# Reading a minibinder's interface with BetI

The target is the HTH-type transcriptional regulator BetI: MVRQVPHGSGRDLLVATTVGIVAEKGLRGMTFRAVAERAGVNNSLIAHHFGDRESLLAAALDWSVERSIETTGLLDLATSGAFADGLLDSVADRPELQAFQYEMILESRRNPRYKPYVSRLYTRYNEVVQASLSEHGIDDPSGAIARSAFATLDGVVLQFMAGVDPELLRAALHNLWQGLLGDDTRVQPGALATDEQPHSSNDVGLLTET

The starting binder has 67 residues: SLAERAKALDEEIGALKDEADEAEMGDGPYSPEERERRKRYYRRQARIVLAQLREVERAMEEEARRQ

Structure prediction before any mutation:
Amino acid sequence: MVRQVPHGSGRDLLVATTVGIVAEKGLRGMTFRAVAERAGVNNSLIAHHFGDRESLLAAALDWSVERSIETTGLLDLATSGAFADGLLDSVADRPELQAFQYEMILESRRNPRYKPYVSRLYTRYNEVVQASLSEHGIDDPSGAIARSAFATLDGVVLQFMAGVDPELLRAALHNLWQGLLGDDTRVQPGALATDEQPHSSNDVGLLTET
Amino acid sequence: SLAERAKALDEEIGALKDEADEAEMGDGPYSPEERERRKRYYRRQARIVLAQLREVERAMEEEARRQ
Repeated sequence: MVRQVPHGSGRDLLVATTVGIVAEKGLRGMTFRAVAERAGVNNSLIAHHFGDRESLLAAALDWSVERSIETTGLLDLATSGAFADGLLDSVADRPELQAFQYEMILESRRNPRYKPYVSRLYTRYNEVVQASLSEHGIDDPSGAIARSAFATLDGVVLQFMAGVDPELLRAALHNLWQGLLGDDTRVQPGALATDEQPHSSNDVGLLTET
Repeated sequence: SLAERAKALDEEIGALKDEADEAEMGDGPYSPEERERRKRYYRRQARIVLAQLREVERAMEEEARRQ
């Protein structure tokens, strides 16, 4: 036996290895043998946990999304002023996570079998952002605020990976946090907004009933 | 040896899984129906080889217990 990994760690090793291979070599470079060799495990272990390549890629995608949520602190988006400052450093620490996700997103355009998995990716991200906004008292019953916020974060990360100056991107993130997310807790209906940040509003009460 | 057999069978499983994926991805000159038949063939062969590997692994475990 080449290598033994305890219980849940074996599955995690395989999905993390898959993410790394795809981030480095693209989807065409990801094979059972490539994963087995890099992870130092038997091909049969991969077959045991996932059965086939599609199942492994789907699991790796879900895993990578959860890892990105954890490492960026996305659940605390609305409650932490440090989020905007730390996002790019978090991405730079684990760039393979976003690289893998972008590979899968683009592949789903060419290969419809992956569309359900990419749909889950966007659903999960938007749910997390929406939950963070709700914890901060920001009502978002349609999910439009969460979707707009995530689209902005995703676009900033894409520019970062393309080599855009991080200082320009941090300024953009600060603008998002200060203007859109931080200001959404103020009373907005029927009142002219100021730059001050209220901690409660009537909007929360009106929207929580639906 | 049993270890050498297990390693060879495991390499074969990897090769068969990769052949199934190649058939599905459609890089060859095959029709969609032929791709599906080839995928199923390679998947079936991988299951057969996996069963053989499990037998060898059980024998290796018995040998280790006797030592």

The target site includes basic Arg28, Arg33, Arg53 and Arg113, acidic Asp52, aromatic Phe32 and a polar patch of Asn42, Asn43 and Ser44. The binder faces it with two helices and their connecting loop.

All structures, gains, losses and ties here are computed, not measured. Each round alters the parent, the best design so far, and its changes are kept only if the variant becomes the new parent.

## 1. Glu22→Arg/Glu24→Gln

In binder helix 1, Glu22 and Glu24 form salt bridges with target Arg28 and Arg113, respectively. What happens when one charge is reversed and the other neutralized?

The variant comes out far behind in the prediction. It has no reliable pose, probably because the charges no longer complement the target's, though neither change is tested alone.

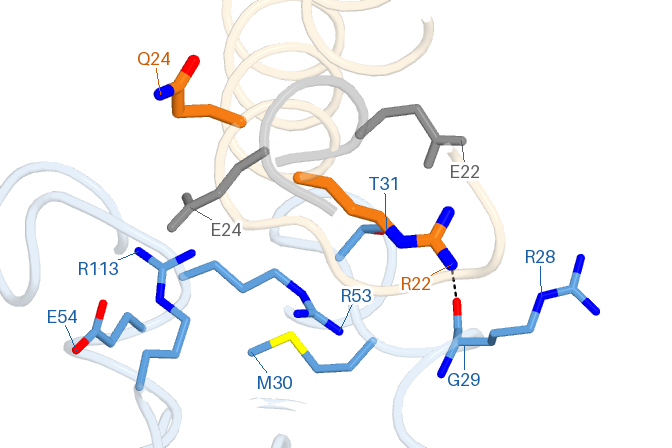
Glu22→Arg/Glu24→Gln near target Arg28, Arg53 and Arg113, with old side chains gray, new ones orange and target residues blue. Dashes in these pictures mark polar contacts in a single prediction; the text goes by what most predictions agree on, which may be fewer bonds.

## 2. Asp21→Glu

Binder Asp21, in helix 1, rests against target Arg53. Does a longer acid matter?

The change is predicted to be neutral. Glutamate keeps the same contact, so extra reach seems to add little.

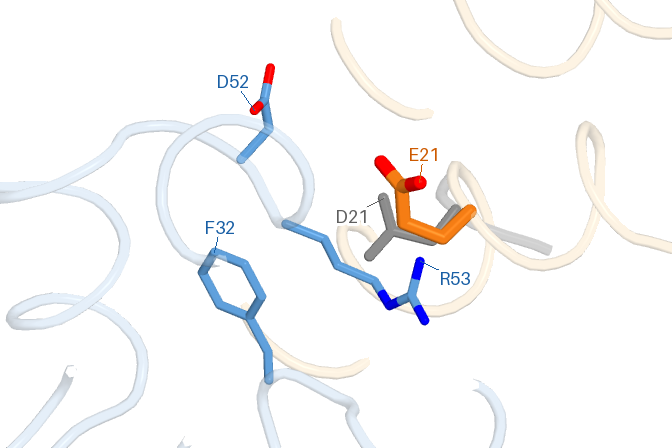
Asp21→Glu with target Phe32, Asp52 and Arg53.

## 3. Gly14→Ser/Ala15→Leu

In helix 1, binder Gly14 grazes target Phe32, Arg33 and Asn43, while Ala15 brushes Arg33. How do larger residues fare?

The pair is strongly disfavored by the calculation. No dependable pose emerges; added bulk at either position may keep the helix from settling.

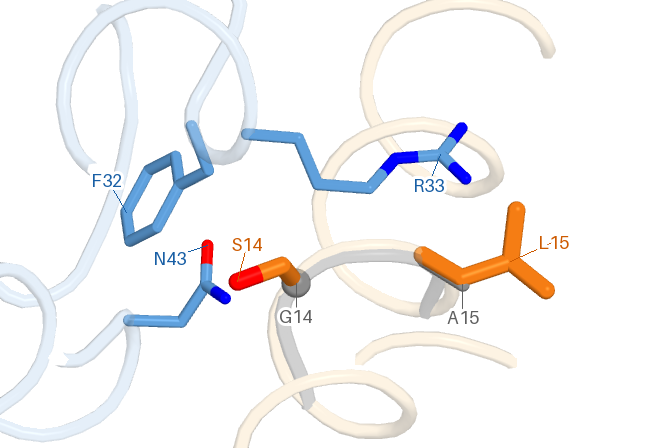
Gly14→Ser/Ala15→Leu overlaid on the parent's pose, with target Phe32, Arg33 and Asn43.

## 4. Asp21→Trp

What if binder Asp21, lying against target Arg53, becomes a large aromatic?

The prediction puts it about level with the parent. Tryptophan touches target Arg28 as well as Arg53, and the tie suggests this position needs no acid.

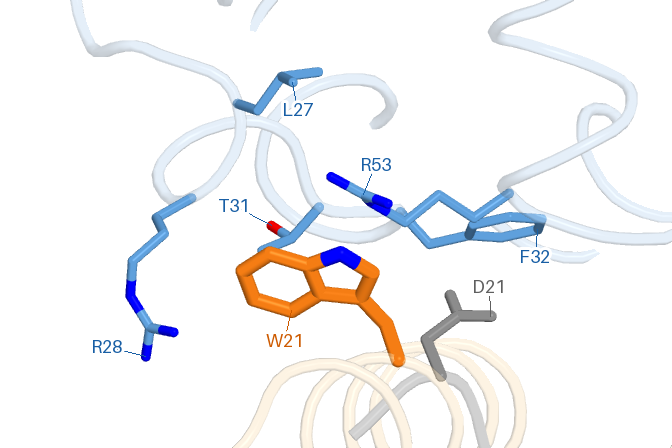
Asp21→Trp with target Arg28, Phe32 and Arg53.

## 5. Arg43→Met

Binder Arg43, in helix 2, leans on target Asp52 and forms a salt bridge with it. What does uncharged methionine do here?

It is predicted to diminish binding. The binder's placement becomes uncertain, perhaps because a slim, flexible chain poorly replaces arginine's flat, hydrogen-bonding end.

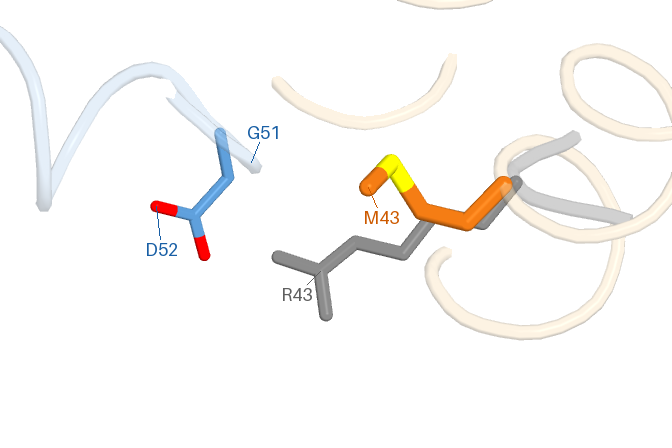
Arg43→Met with target Gly51 and Asp52.

## 6. Lys17→Gly/Arg43→Tyr

Binder Lys17, in helix 1, touches target Phe32 and hydrogen-bonds to the Gly51 backbone, while binder Arg43 pairs with Asp52. What follows from replacing them with glycine and tyrosine?

The variant comes out ahead in the prediction and becomes the parent. Gly17 makes no lasting contact, but Tyr43 lies against target Phe32 and Asp52 and hydrogen-bonds to the Arg53 backbone.

The pose shifts: binder Glu11 pairs with target Arg33, binder Ile13 meets Asn43 and Ser44, and binder Asp18 loses its hold on Thr31 and the target backbone. Tyrosine's ring and hydroxyl may suit this arrangement, but the credit belongs to the pair.

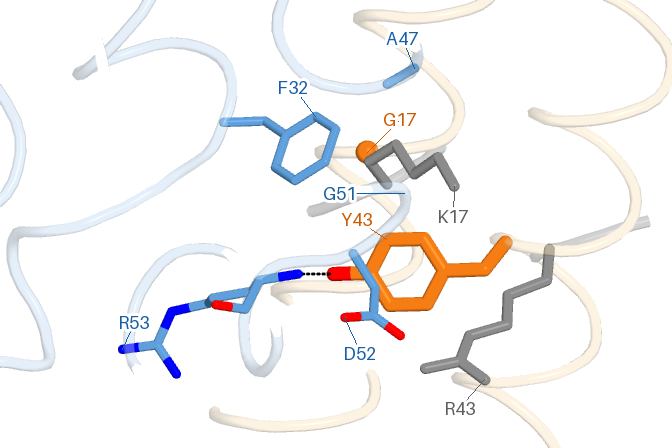
Lys17→Gly/Arg43→Tyr with target Phe32, Gly51, Asp52 and Arg53.

## 7. Asp10→Thr

Binder Asp10, in helix 1, nestles against target Asn42 and Asn43 and hydrogen-bonds to the backbones and side chains of Asn43 and Ser44. How does threonine compare?

It is predicted to impair binding severely. No convincing pose remains, plausibly because a hydroxyl cannot reproduce the carboxylate's hydrogen-bond network.

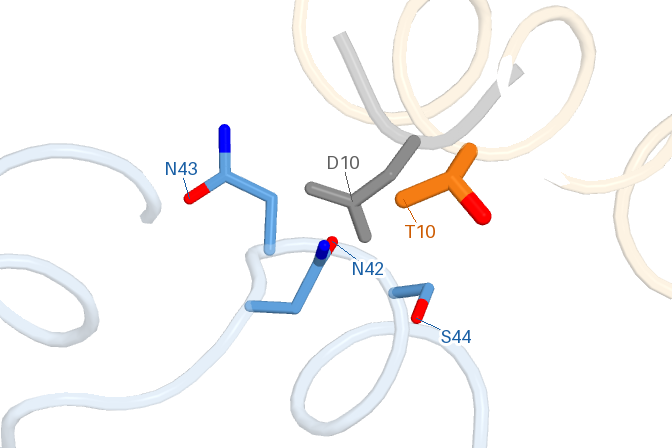
Asp10→Thr with target Asn42, Asn43 and Ser44.

## 8. Glu36→Leu

From helix 2, binder Glu36 forms a salt bridge with target Arg113. What is the effect of a hydrophobic replacement?

The calculation disfavors it. Leucine only skims Arg113, so the lost charge pairing is the likely cost.

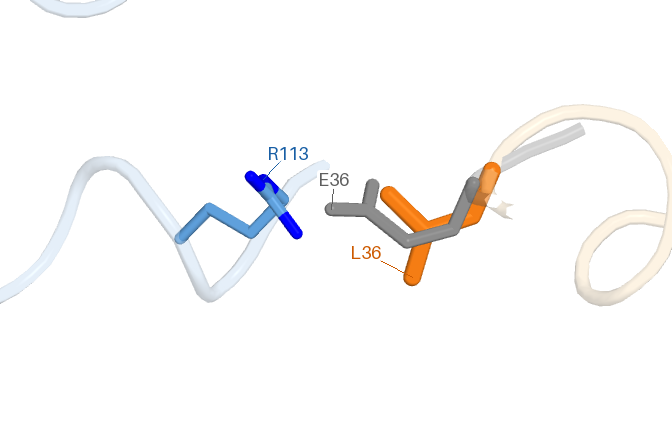
Glu36→Leu with target Arg113.

## 9. Asp10→Phe

Binder Asp10 hydrogen-bonds to target Asn43 and Ser44. What if an aromatic ring takes its place?

The change is predicted to be highly deleterious. The binder cannot be placed with confidence; the ring presumably crowds the patch while leaving its hydrogen-bond donors unsatisfied.

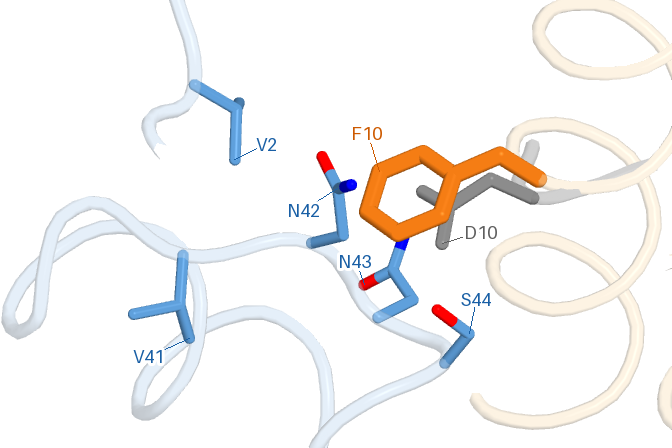
Asp10→Phe overlaid on the parent's pose, with target Asn42, Asn43 and Ser44.

## 10. Leu50→Trp

Binder Leu50, in helix 2, sits against target Ala47. How does a larger hydrophobe fare?

It falls far behind in the prediction. Tryptophan contacts target Ser44 and His48 instead. Binder Asp21 gains a hydrogen bond to the Phe32 backbone, but binder Glu24 loses its bridge to Arg113, and binder Arg54 its hydrogen bond to His48. The ring may nudge the whole interface out of register.

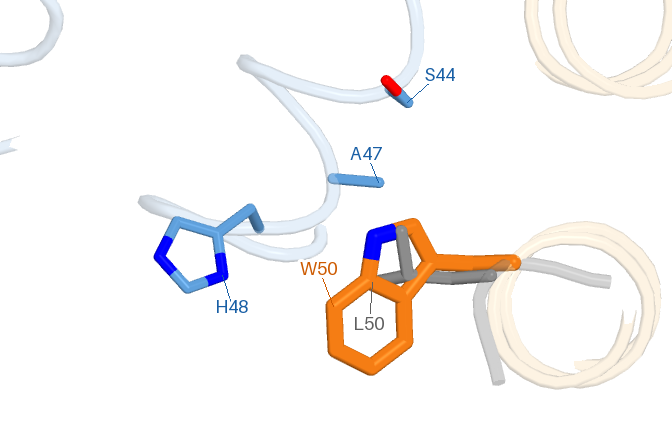
Leu50→Trp with target Ser44, Ala47 and His48.

## 11. Asp10→Ser/Asp21→Glu

Binder Asp10 engages the polar patch, and Asp21 now touches target Thr31. What comes of shortening the first and lengthening the second?

Together they are predicted to diminish binding sharply. Ser10 keeps only the hydrogen bond from its own backbone to target Asn43, while Glu21 reaches Thr31, Arg53 and the Gly29 backbone. Since Asp21→Glu is neutral on the earlier parent, serine is the likelier cause.

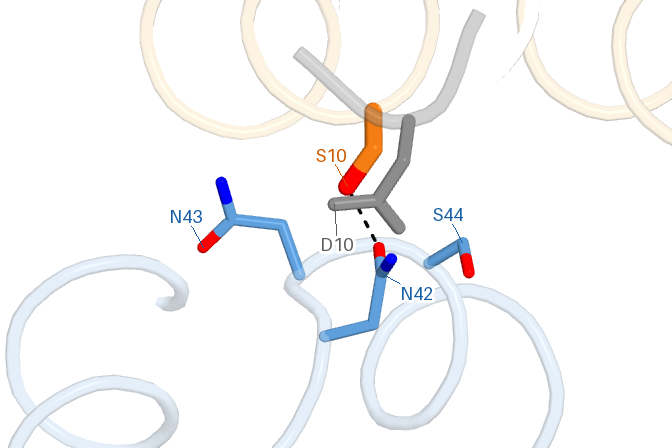
Asp10→Ser with target Asn42, Asn43 and Ser44.

## 12. Asp21→Ser

What happens when binder Asp21, against target Thr31, becomes small and uncharged?

The change is predicted to be beneficial, making this variant the parent. Serine lightly brushes target Met30, Thr31 and Arg53. Binder Asp18 and Leu50 settle against Arg33 and Ser44, respectively, while binder Glu11 loses its salt bridge. Serine's own contacts do not explain the gain; it may let other residues fit better.

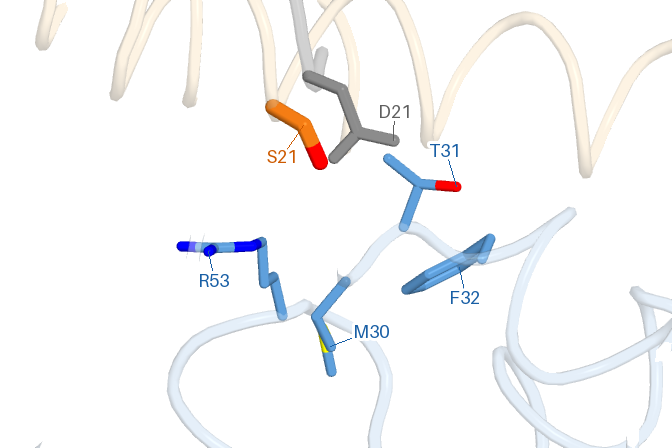
Asp21→Ser with target Met30, Thr31, Phe32 and Arg53.

## 13. Tyr43→Lys

Binder Tyr43 contacts target Phe32, Asp52 and the Arg53 backbone. How does a positive charge beside Asp52 compare?

Lysine is heavily disfavored by the calculation. It forms the salt bridge but gives up Phe32 and the backbone hydrogen bond, and binder Met25 loses a hydrogen bond to target Arg28. Shape and hydrogen bonding seem to outweigh charge here.

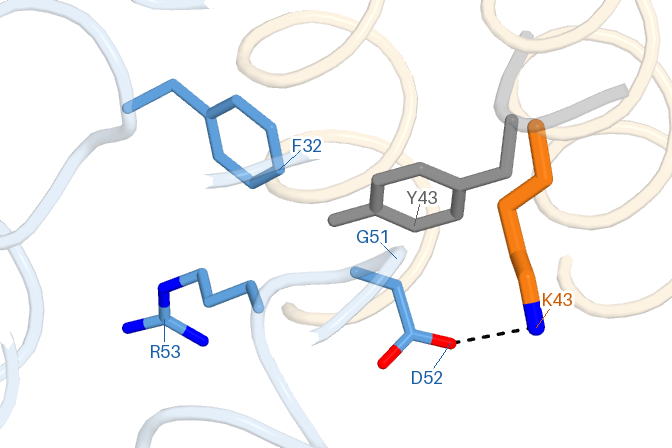
Tyr43→Lys with target Phe32, Asp52 and Arg53.

## 14. Asp10→Arg

Binder Asp10 still hydrogen-bonds to target Asn43 and Ser44. What does a long, basic side chain do there?

It is predicted to impair binding greatly. Arginine merely rests on target Asn42, and binder Ile13 and Leu50 each lose contact with part of the patch. The site appears to require a compact hydrogen-bond acceptor.

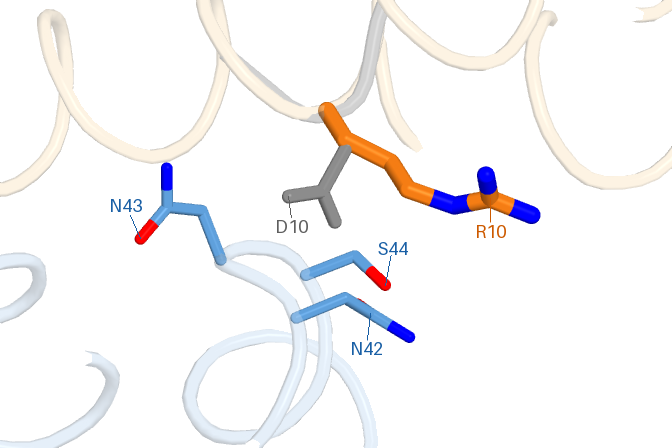
Asp10→Arg with target Asn42, Asn43 and Ser44.

## 15. Glu24→Ala

Binder Glu24 now bridges to target Arg53 and Arg113 and hydrogen-bonds to Tyr114. What if it is trimmed to alanine?

The variant comes out behind in the prediction. Alanine has no persistent target contact, and binder Asp18's renewed hold on Thr31 and the Phe32 backbone apparently cannot compensate.

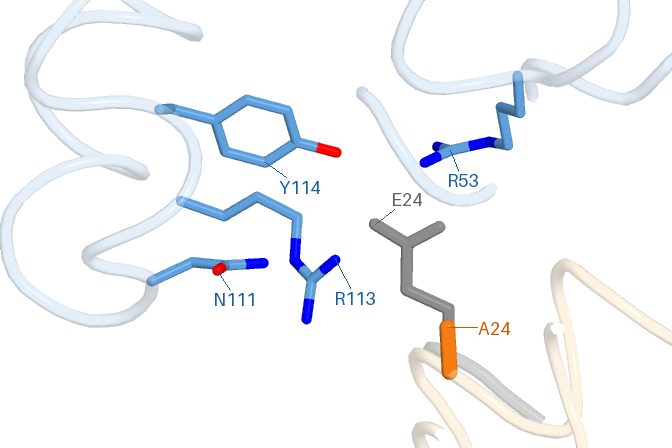
Glu24→Ala with target Arg53, Arg113 and Tyr114.

## 16. Gly17→Met

Binder Gly17 just grazes target Phe32. What does a flexible hydrophobic side chain do here?

It is predicted to boost binding and is carried forward. Methionine lies against target Phe32, Ala47 and Gly51, probably filling vacant space, and may also steady the helix. Binder Asp18 shifts its packing from Arg33 to Thr31 and Phe32, while binder Glu24 loses its Arg53 bridge and Tyr43 its Phe32 contact.

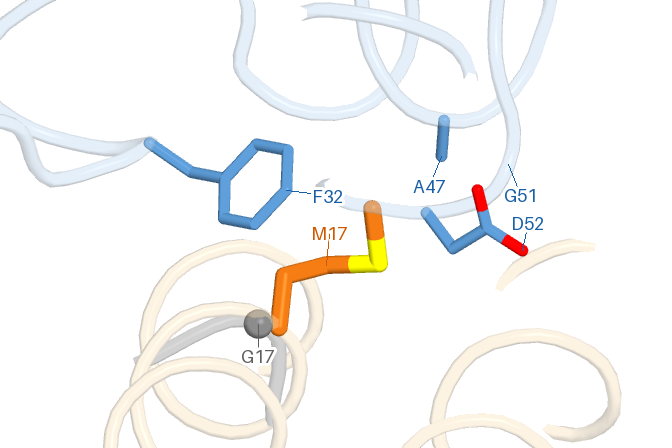
Gly17→Met with target Phe32, Ala47, Gly51 and Asp52.

## What BetI wants from a binder

The best design carries Lys17→Met/Asp21→Ser/Arg43→Tyr and comes out far ahead of the start in the prediction, with a confidently modelled interface.

Its sequence is: SLAERAKALDEEIGALMDEASEAEMGDGPYSPEERERRKRYYYRQARIVLAQLREVERAMEEEARRQ

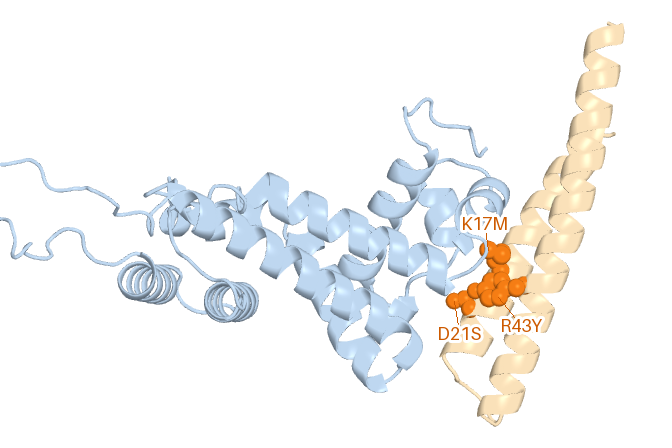
The final complex, with the target pale blue, the binder pale orange and side chains that differ from the start as orange spheres.

The predictions most clearly favor aspartate at binder position 10, hydrogen-bonded to target Asn43 and Ser44. They also favor glutamates at 24 and 36, facing target Arg113. Binder Asp18 and Asp27 pair with target Arg33 and Arg28 in the model, though neither is tested.

Around target Phe32 and Asp52, the calculation prefers hydrophobic methionine at 17, small serine at 21 and tyrosine at 43, with its flat ring and hydrogen-bonding tip. It disfavors replacing Asp10, removing the tested acids that pair with target arginines, placing methionine or lysine at 43, enlarging 14 and 15 together, and swapping Leu50 for bulky tryptophan.